Student: The target is a putative bacterial aminoglycoside nucleotidyltransferase: MITEKDAIDLIMLAEELEINVFIDGGWGVDALLGEQTREHQDIDLFVEERQAVRFIHALHQQGFKERTETYSTPQHIVFTDADGRTVDLHLFTYTSERKIVFEGAIYPADTFNGEGCIGRKKVSCIPPQVQVAFHTGYVFDENDIKDVLALCYHFHIPIPEEYKPYAK

The starting binder is a nanobody: QGQLVESGGGLVQPGGSLRLSCADAGSISSHLPLAWYRQAPGKERELVARINADGSAEYADFVKGRFTISRDNAKSTLYLQMNSLKPEDTAMYYCAMPKGQFRSSYAYWGQGTRVTVSA

Backbone model:
Amino acid sequence: MITEKDAIDLIMLAEELEINVFIDGGWGVDALLGEQTREHQDIDLFVEERQAVRFIHALHQQGFKERTETYSTPQHIVFTDADGRTVDLHLFTYTSERKIVFEGAIYPADTFNGEGCIGRKKVSCIPPQVQVAFHTGYVFDENDIKDVLALCYHFHIPIPEEYKPYAK
Amino acid sequence: QGQLVESGGGLVQPGGSLRLSCADAGSISSHLPLAWYRQAPGKERELVARINADGSAEYADFVKGRFTISRDNAKSTLYLQMNSLKPEDTAMYYCAMPKGQFRSSYAYWGQGTRVTVSA
């Protein structure tokens, strides 16, 4: 479980080290909405590979340890601590044109230009339209439904066809 | 979106070869990492191989050198060439894709294809 305080503490840890983090996943959605809409098991963070060693050392000092999952990769490292708090760390690089490279795919330069808040803490995240687009074309669950509809209602984004049966 | 469908499993003698295929009835995105997993009876599901969008591949230590993962984006098909098969390779083999872009957790699985390696 990653609480609002846990999320803020992790973001402040990165900020103290001058490490840029970008929030994805459920905490990224709630940051865009400006309020916590549900409980979150983990927090998804993107960090540039060149800054990753420093951030990983900081996570270790906070009691986090790497845990190998079936989906773990050199660019997706799961960290857990003794209290069961979970950080999903994603490592990316930039092209010379400032596009984002993650797991062999290239994404637009503005993929991380979202702005949100967790509590009173301003954070960088994936913007609302990109979050919605990234939830389409794949199998989704109740949390995806809640997150997508909340973004669509709040930001006036057209509800994707596959999510329309769940709209009220 | 679509349904992942594995094929190519079967009964084979030790030292034999099989080629597994995985197709999405809708379409497999060329932008996603894809993977093969396996699960032997009574065991946890384990990664066999993964292939990134750029075609780079990673293999579990137990299969390195014997198996080759590949993808054909024009046909929306993922492959696993398995050579020098051993009895311990007996398992259900699943293809997997992530829930979406930037979602590297594998949450979408096929029904599986059975591979049995025995004399």
């Amino acid at each position: 479980m990653i609480t609002e305080k846990d999320a803020i503490d992790l973001i402040m840890l990165a900020e103290e080290l001058e490490i840029n983090v970008f929030i994805d996943g459920g905490w990224g959605v709630d940051a865009l909405l400006g309020e916590q809409t549900r409980e979150h098991q983990d927090i998804d963070l993107f960090v540039e590979e060149r800054q990753a060693v420093r951030f990983i050392h900081a996570l270790h000092q906070q009691g986090f340890k790497e845990r190998t999952e079936t989906y773990s990769t050199p660019q997706h490292i799961v960290f857990t601590d003794a209290d069961g708090r979970t950080v999903d760390l994603h490592l990316f690089t930039y092209t010379s044109e400032r596009k984002i490279v993650f797991e062999g795919a290239i994404y637009p330069a503005d993929t991380f230009n979202g702005e949100g808040c967790i509590g009173r803490k301003k954070v960088s995240c994936i913007p609302p339209q990109v979050q919605v687009a990234f939830h389409t074309g794949y199998v989704f669950d109740e949390n995806d439904i809640k997150d997508v509809l909340a973004l669509c209602y709040h930001f006036h984004i057209p509800i994707p066809e596959e999510y329309k049966p769940y709209a009220k | 979106q679509g349904q992942l469908v594995e094929s190519g499993g079967g009964l084979v003698q030790p030292g034999g070869s099989l080629r597994l295929s995985c197709a999405d009835a809708g379409s497999i995105s060329s932008h996603l990492p894809l993977a093969w997993y396996r699960q032997a009876p009574g065991k946890e599901r384990e990664l066999v191989a993964r292939i990134n969008a750029d075609g780079s591949a990673e293999y579990a230590d137990f299969v390195k050198g014997r198996f080759t993962i590949s993808r054909d984006n024009a046909k929306s098909t993922l492959y696993l060439q398995m050579n020098s098969l051993k009895p311990e390779d007996t398992a259900m083999y699943y293809c997997a894709m992530p829930k979406g872009q930037f979602r590297s957790s594998y949450a979408y699985w096929g029904q599986g294809t059975r591979v049995t390696v025995s004399a």

Where do they meet?

Tutor: The binder's CDR3 sets Phe102 in a largely aromatic pocket that includes target Phe46, Phe102, Tyr107 and Phe134. CDR2 lies along the target's Glu103 to Ala105 loop, and framework Tyr37 meets target Thr70. Numbering is sequential along each chain, not by antibody convention. All structures and binding effects here are computed predictions, not laboratory measurements.

Student: Binder Leu32 in CDR1 rests against target Tyr138. What would you anticipate from Leu32Asp?

Tutor: A predicted decline, with no reliable pose. A carboxylate probably replaces a greasy side chain poorly against an aromatic ring.

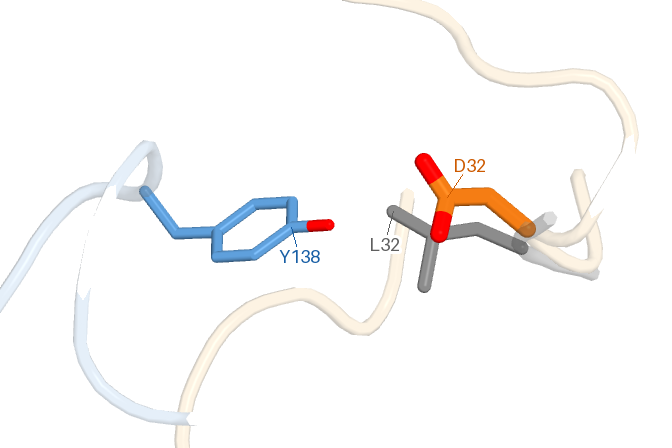
Leu32Asp overlaid on the parent's pose near target Tyr138, with the old side chain gray, the new one orange and the target blue. Throughout, dashed lines are the polar contacts of just the one model drawn; the text counts only contacts that most of the models share.

Student: Binder Ala53 and Asp54 touch target Ala105 and Gly104, respectively. Would Ala53Gly and Asp54Thr, together with Leu32Trp, be worth keeping?

Tutor: No, modelled binding declines. The binder's placement becomes uncertain, and no single edit can be blamed.

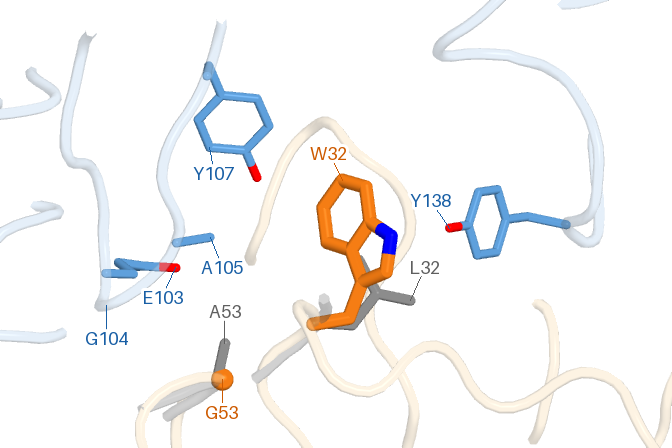
Leu32Trp and Ala53Gly overlaid on the parent's pose, near target Ala105 and Tyr138.

Student: Binder Asn52 meets target Glu103, Phe102 fills the pocket, and Tyr106 meets target Tyr71. How do Asn52Phe, Phe102Val and Tyr106Phe together affect the favourability of binding?

Tutor: It is predicted to go down, without a clear pose. Valine may underfill the pocket, though that edit is not isolated.

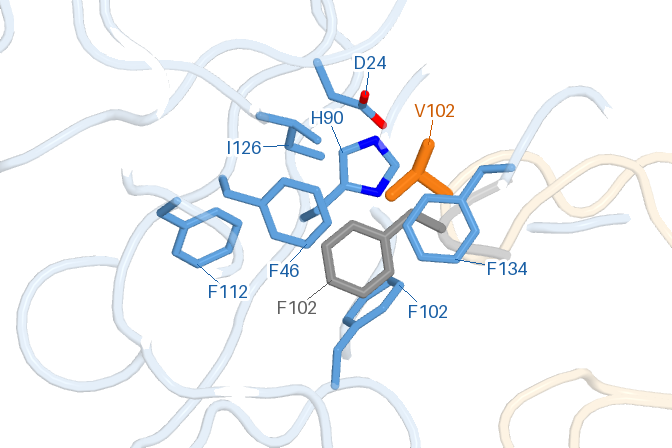
Phe102Val among target Phe46, Phe102 and Phe134.

Student: Binder Ala107 in CDR3 has no steady target contact. Suppose Ala107Leu is introduced?

Tutor: Predicted binding improves greatly, and this becomes the parent sequence for further edits. Leucine reaches target Thr70 and Tyr71, probably burying surface that alanine cannot. Binder His31 and Pro33 also gain contacts, although Tyr106 leaves target Tyr71 and Lys99 loses its salt bridge to target Asp141.

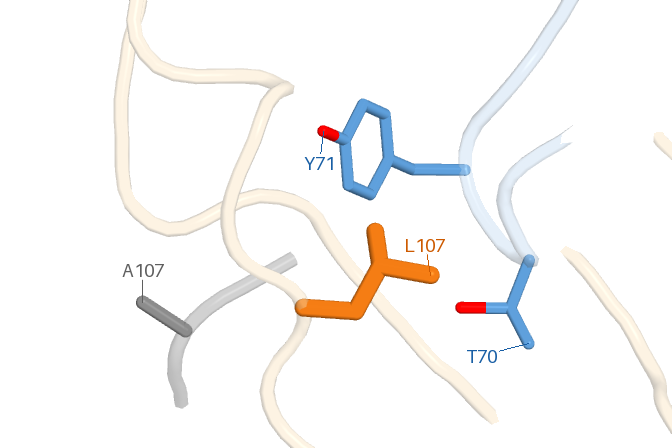
Ala107Leu beside target Thr70 and Tyr71.

Student: Back at the binder's pocket residue, is Phe102Tyr worth synthesizing for tighter binding?

Tutor: No, it is expected to bind far worse, and no dependable pose emerges. Tyrosine adds only a hydroxyl, so the pocket probably lacks the room or a suitable hydrogen-bond partner for it.

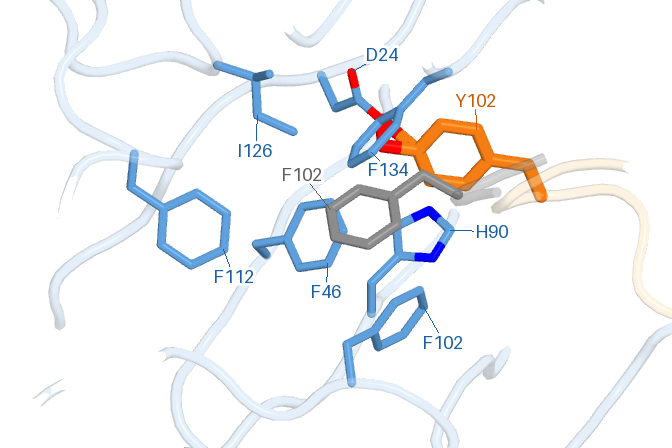
Phe102Tyr among target Phe46, Phe112, Ile126 and Phe134.

Student: Binder His31 touches target Ala105 and Tyr107, Ser105 touches target Tyr71 and hydrogen-bonds to Asp88, and Leu107 covers target Thr70 and Tyr71. Should I worry about combining His31Ile, Ser105Trp and Leu107Phe?

Tutor: Yes, binding is predicted to worsen sharply, with no settled placement. Larger rings may crowd target Tyr71, and serine's hydroxyl is gone, but the effects cannot be separated.

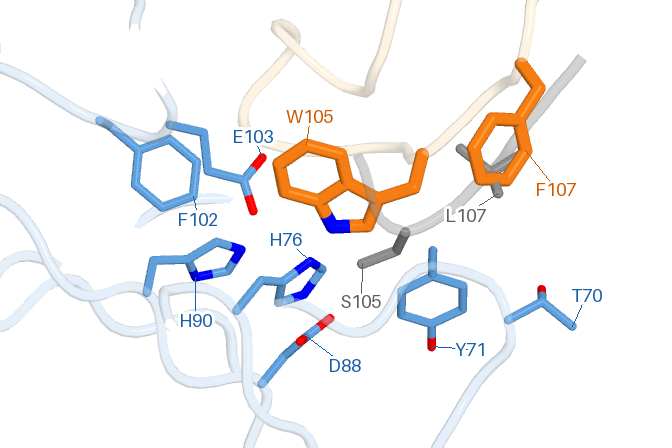
Ser105Trp and Leu107Phe near target Thr70, Tyr71 and Asp88.

Student: What would you anticipate from Asn52Leu, where the binder meets target Glu103?

Tutor: A predicted improvement, giving a new parent sequence. Leucine keeps that contact, while binder Arg50 trades a hydrogen bond to the target's Ser72 backbone for one to Gln75 and a salt bridge with Glu103. Leucine may suit glutamate's hydrocarbon stem, leaving its charged tip to arginine.

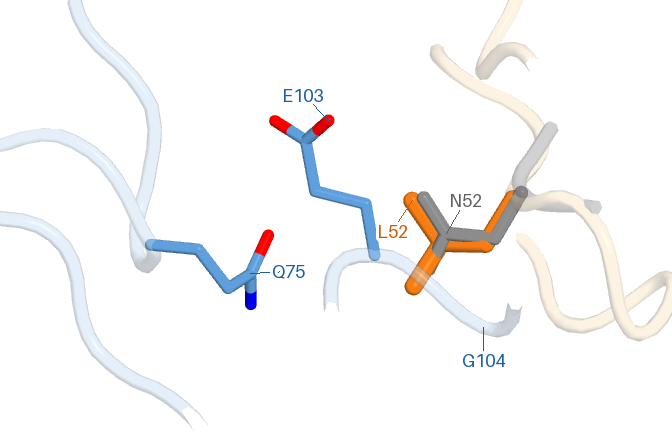
Asn52Leu near target Gln75, Glu103 and Gly104.

Student: Binder Glu58 leans on target Pro74. Would Glu58Ser be worth adopting?

Tutor: Not especially; computed binding barely changes, so glutamate stays. Serine makes no lasting contact, suggesting that touching Pro74 contributes little.

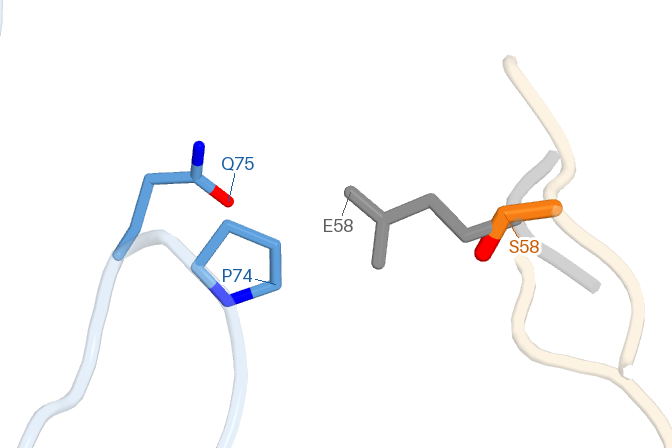
Glu58Ser near target Pro74 and Gln75.

Student: Binder His31 touches target Ala105, Ala53 has a backbone hydrogen bond with target Glu103, and Arg103 hydrogen-bonds to target His135. How does favourability respond to His31Tyr, Ala53Gly and Arg103Lys together?

Tutor: It falls steeply in the prediction, leaving the pose uncertain. Tyrosine might crowd the target loop, or glycine loosen CDR2, but neither is tested alone.

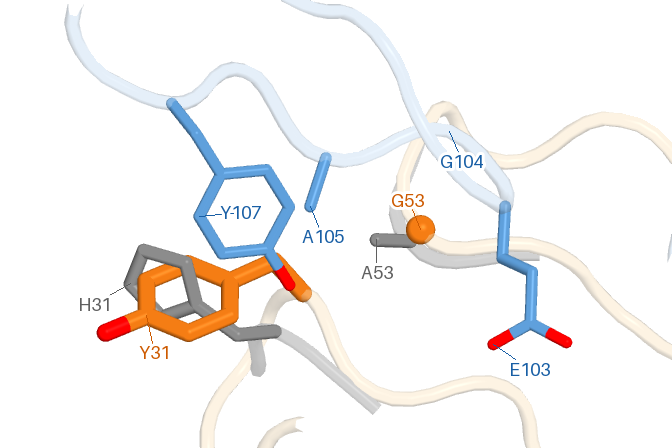
His31Tyr and Ala53Gly overlaid on the parent's pose, near target Glu103, Ala105 and Tyr107.

Student: Suppose Leu107Tyr replaces the binder's leucine against target Thr70 and Tyr71. What happens?

Tutor: Modelled binding weakens greatly. Tyrosine loses those contacts and only grazes target Val139. This spot seems to fit leucine, with alanine too short and an aromatic ring too bulky.

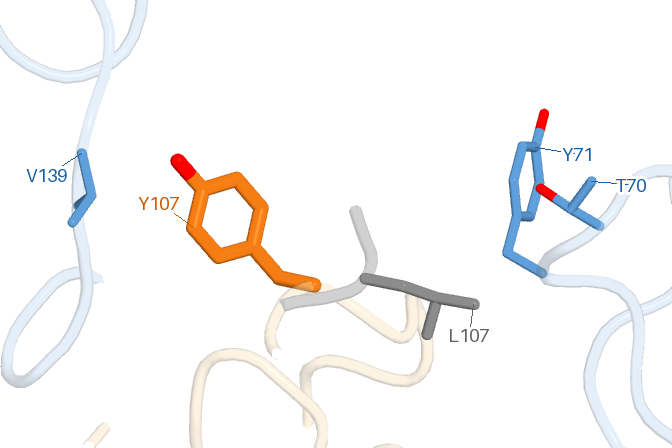
Leu107Tyr with target Thr70, Tyr71 and Val139.

Student: Binder Asp54 pairs backbone to backbone with target Gly104. Is Asp54Lys worth making?

Tutor: No, it is predicted to bind far worse, with no trustworthy pose. Lysine could make the same backbone bond, so that contact doesn't explain it. Charge reversal or a disturbed CDR2 turn might.

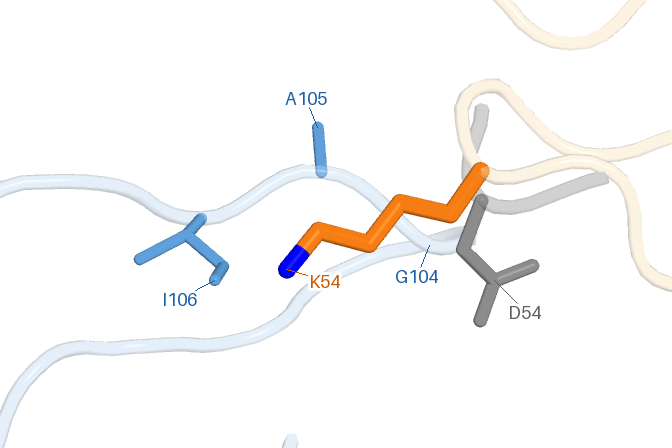
Asp54Lys overlaid on the parent's pose, beside target Gly104, Ala105 and Ile106.

Student: Binder Leu52 sits against target Glu103. Should Leu52Val worry me?

Tutor: No, it seems to leave predicted binding alone, and the parent sequence keeps leucine. Valine touches target Glu103 and Gly104, so a smaller hydrophobic side chain apparently serves too.

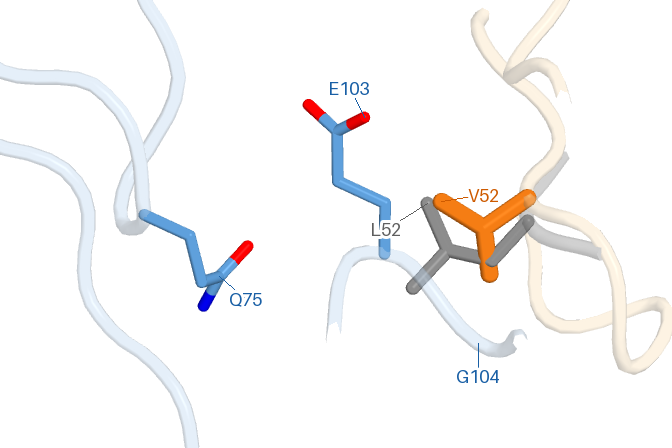
Leu52Val beside target Glu103 and Gly104.

Student: Binder Tyr108 now has no stable target contact. What would you expect from Tyr108Val?

Tutor: An improvement in computed binding, and the edit joins the parent sequence. Valine has no stable contact either, so the contacts don't explain the gain.

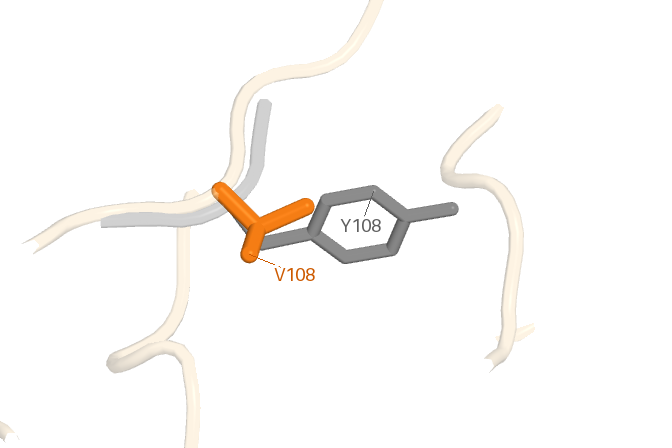
Tyr108Val, with no target residue close enough to draw.

Student: Binder Leu52 touches target Glu103 and Gly104, Arg103 rests on target His135, and Ser104 hydrogen-bonds to target His76. Would Leu52Phe, Arg103Lys and Ser104Thr be worth keeping together?

Tutor: Yes, predicted binding improves, and this design becomes the parent sequence. Phenylalanine spans target Thr73 and Glu103, and lysine lies against His135 and Tyr138. Threonine hydrogen-bonds to target His76 and His90 and touches target Phe102, plausibly because it adds a methyl while keeping the hydroxyl. No edit earns the credit alone. Binder Phe52 and Lys103 also appear in earlier, poorer combinations, so a losing design need not condemn each edit.

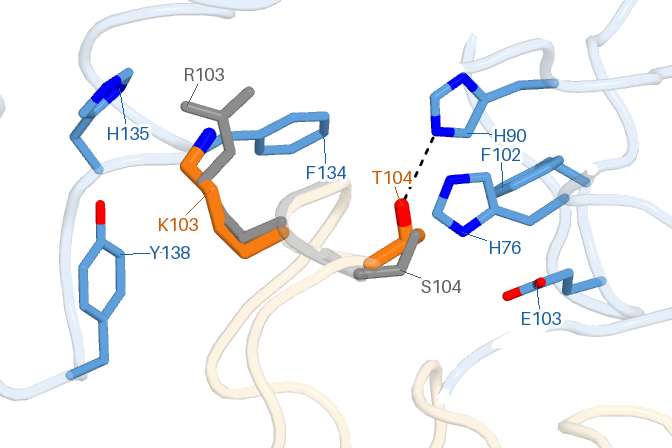
Ser104Thr and Arg103Lys near target His76, His90, His135 and Tyr138.

Student: Binder Pro33 only brushes target Glu103. How does Pro33Glu affect favourability?

Tutor: It is computed to drop sharply, with no convincing pose. Neighbouring carboxylates may repel, and CDR1 may miss proline's rigidity.

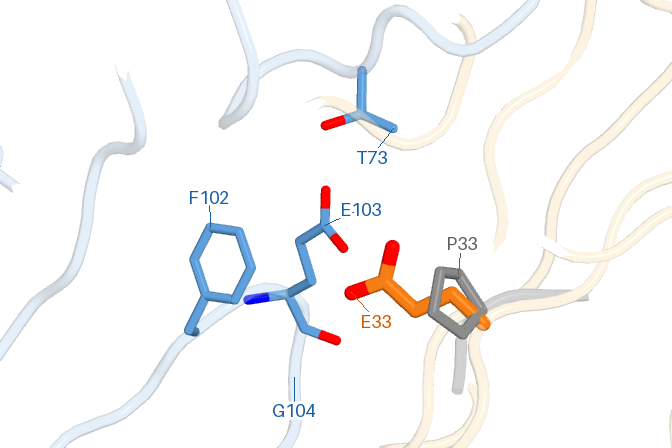
Pro33Glu overlaid on the parent's pose, near target Thr73 and Glu103.

Student: Binder Thr104 hydrogen-bonds to target His76 and His90. Suppose Thr104Tyr is introduced?

Tutor: Binding is expected to weaken, so threonine stays. Tyrosine still touches target Phe102 and hydrogen-bonds to target Tyr107, but abandons the histidines, and binder Asp54 loses its backbone bond. The ring probably carries the hydroxyl too far out.

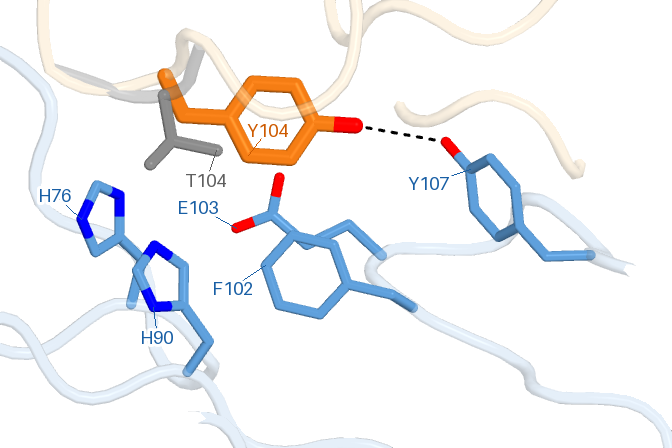
Thr104Tyr among target His76, His90, Phe102 and Tyr107.

Student: Which design comes out best overall?

Tutor: The one carrying Asn52Phe, Arg103Lys, Ser104Thr, Ala107Leu and Tyr108Val, predicted to bind far better than the start, with a confidently modelled interface: QGQLVESGGGLVQPGGSLRLSCADAGSISSHLPLAWYRQAPGKERELVARIFADGSAEYADFVKGRFTISRDNAKSTLYLQMNSLKPEDTAMYYCAMPKGQFKTSYLVWGQGTRVTVSA

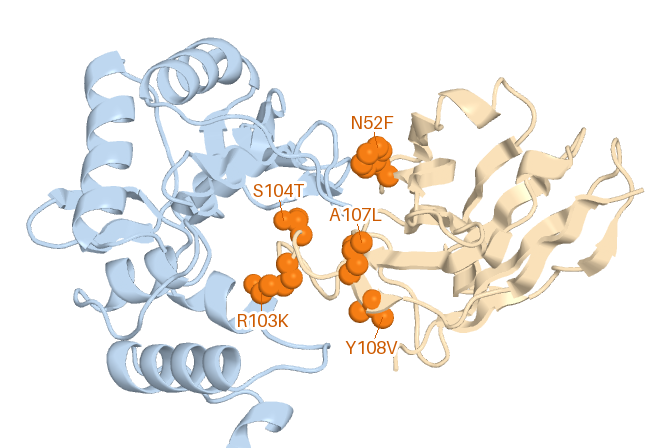
The whole final complex, with the target pale blue, the binder pale orange and side chains that differ from the start as orange spheres.

Student: So what does this target want from a binder?

Tutor: In CDR3, the predictions favor phenylalanine at 102 for the aromatic pocket, a small hydroxyl side chain at 104 for target His76 and His90, and leucine at 107 against target Thr70 and Tyr71. Valine at 108 helps for unclear reasons. In CDR2, they favor a hydrophobic residue at 52 and keeping Asp54, while 58 tolerates serine. Binder Tyr37 on target Thr70 and the salt bridge from Lys99 to target Asp144 persist, though no edit tests them.

They disfavor tyrosine at binder 102, 104 or 107, aspartate at 32, glutamate at 33 and lysine at 54. Closely fitted, mostly nonpolar additions tend to fare better here than new charges or bulky polar rings.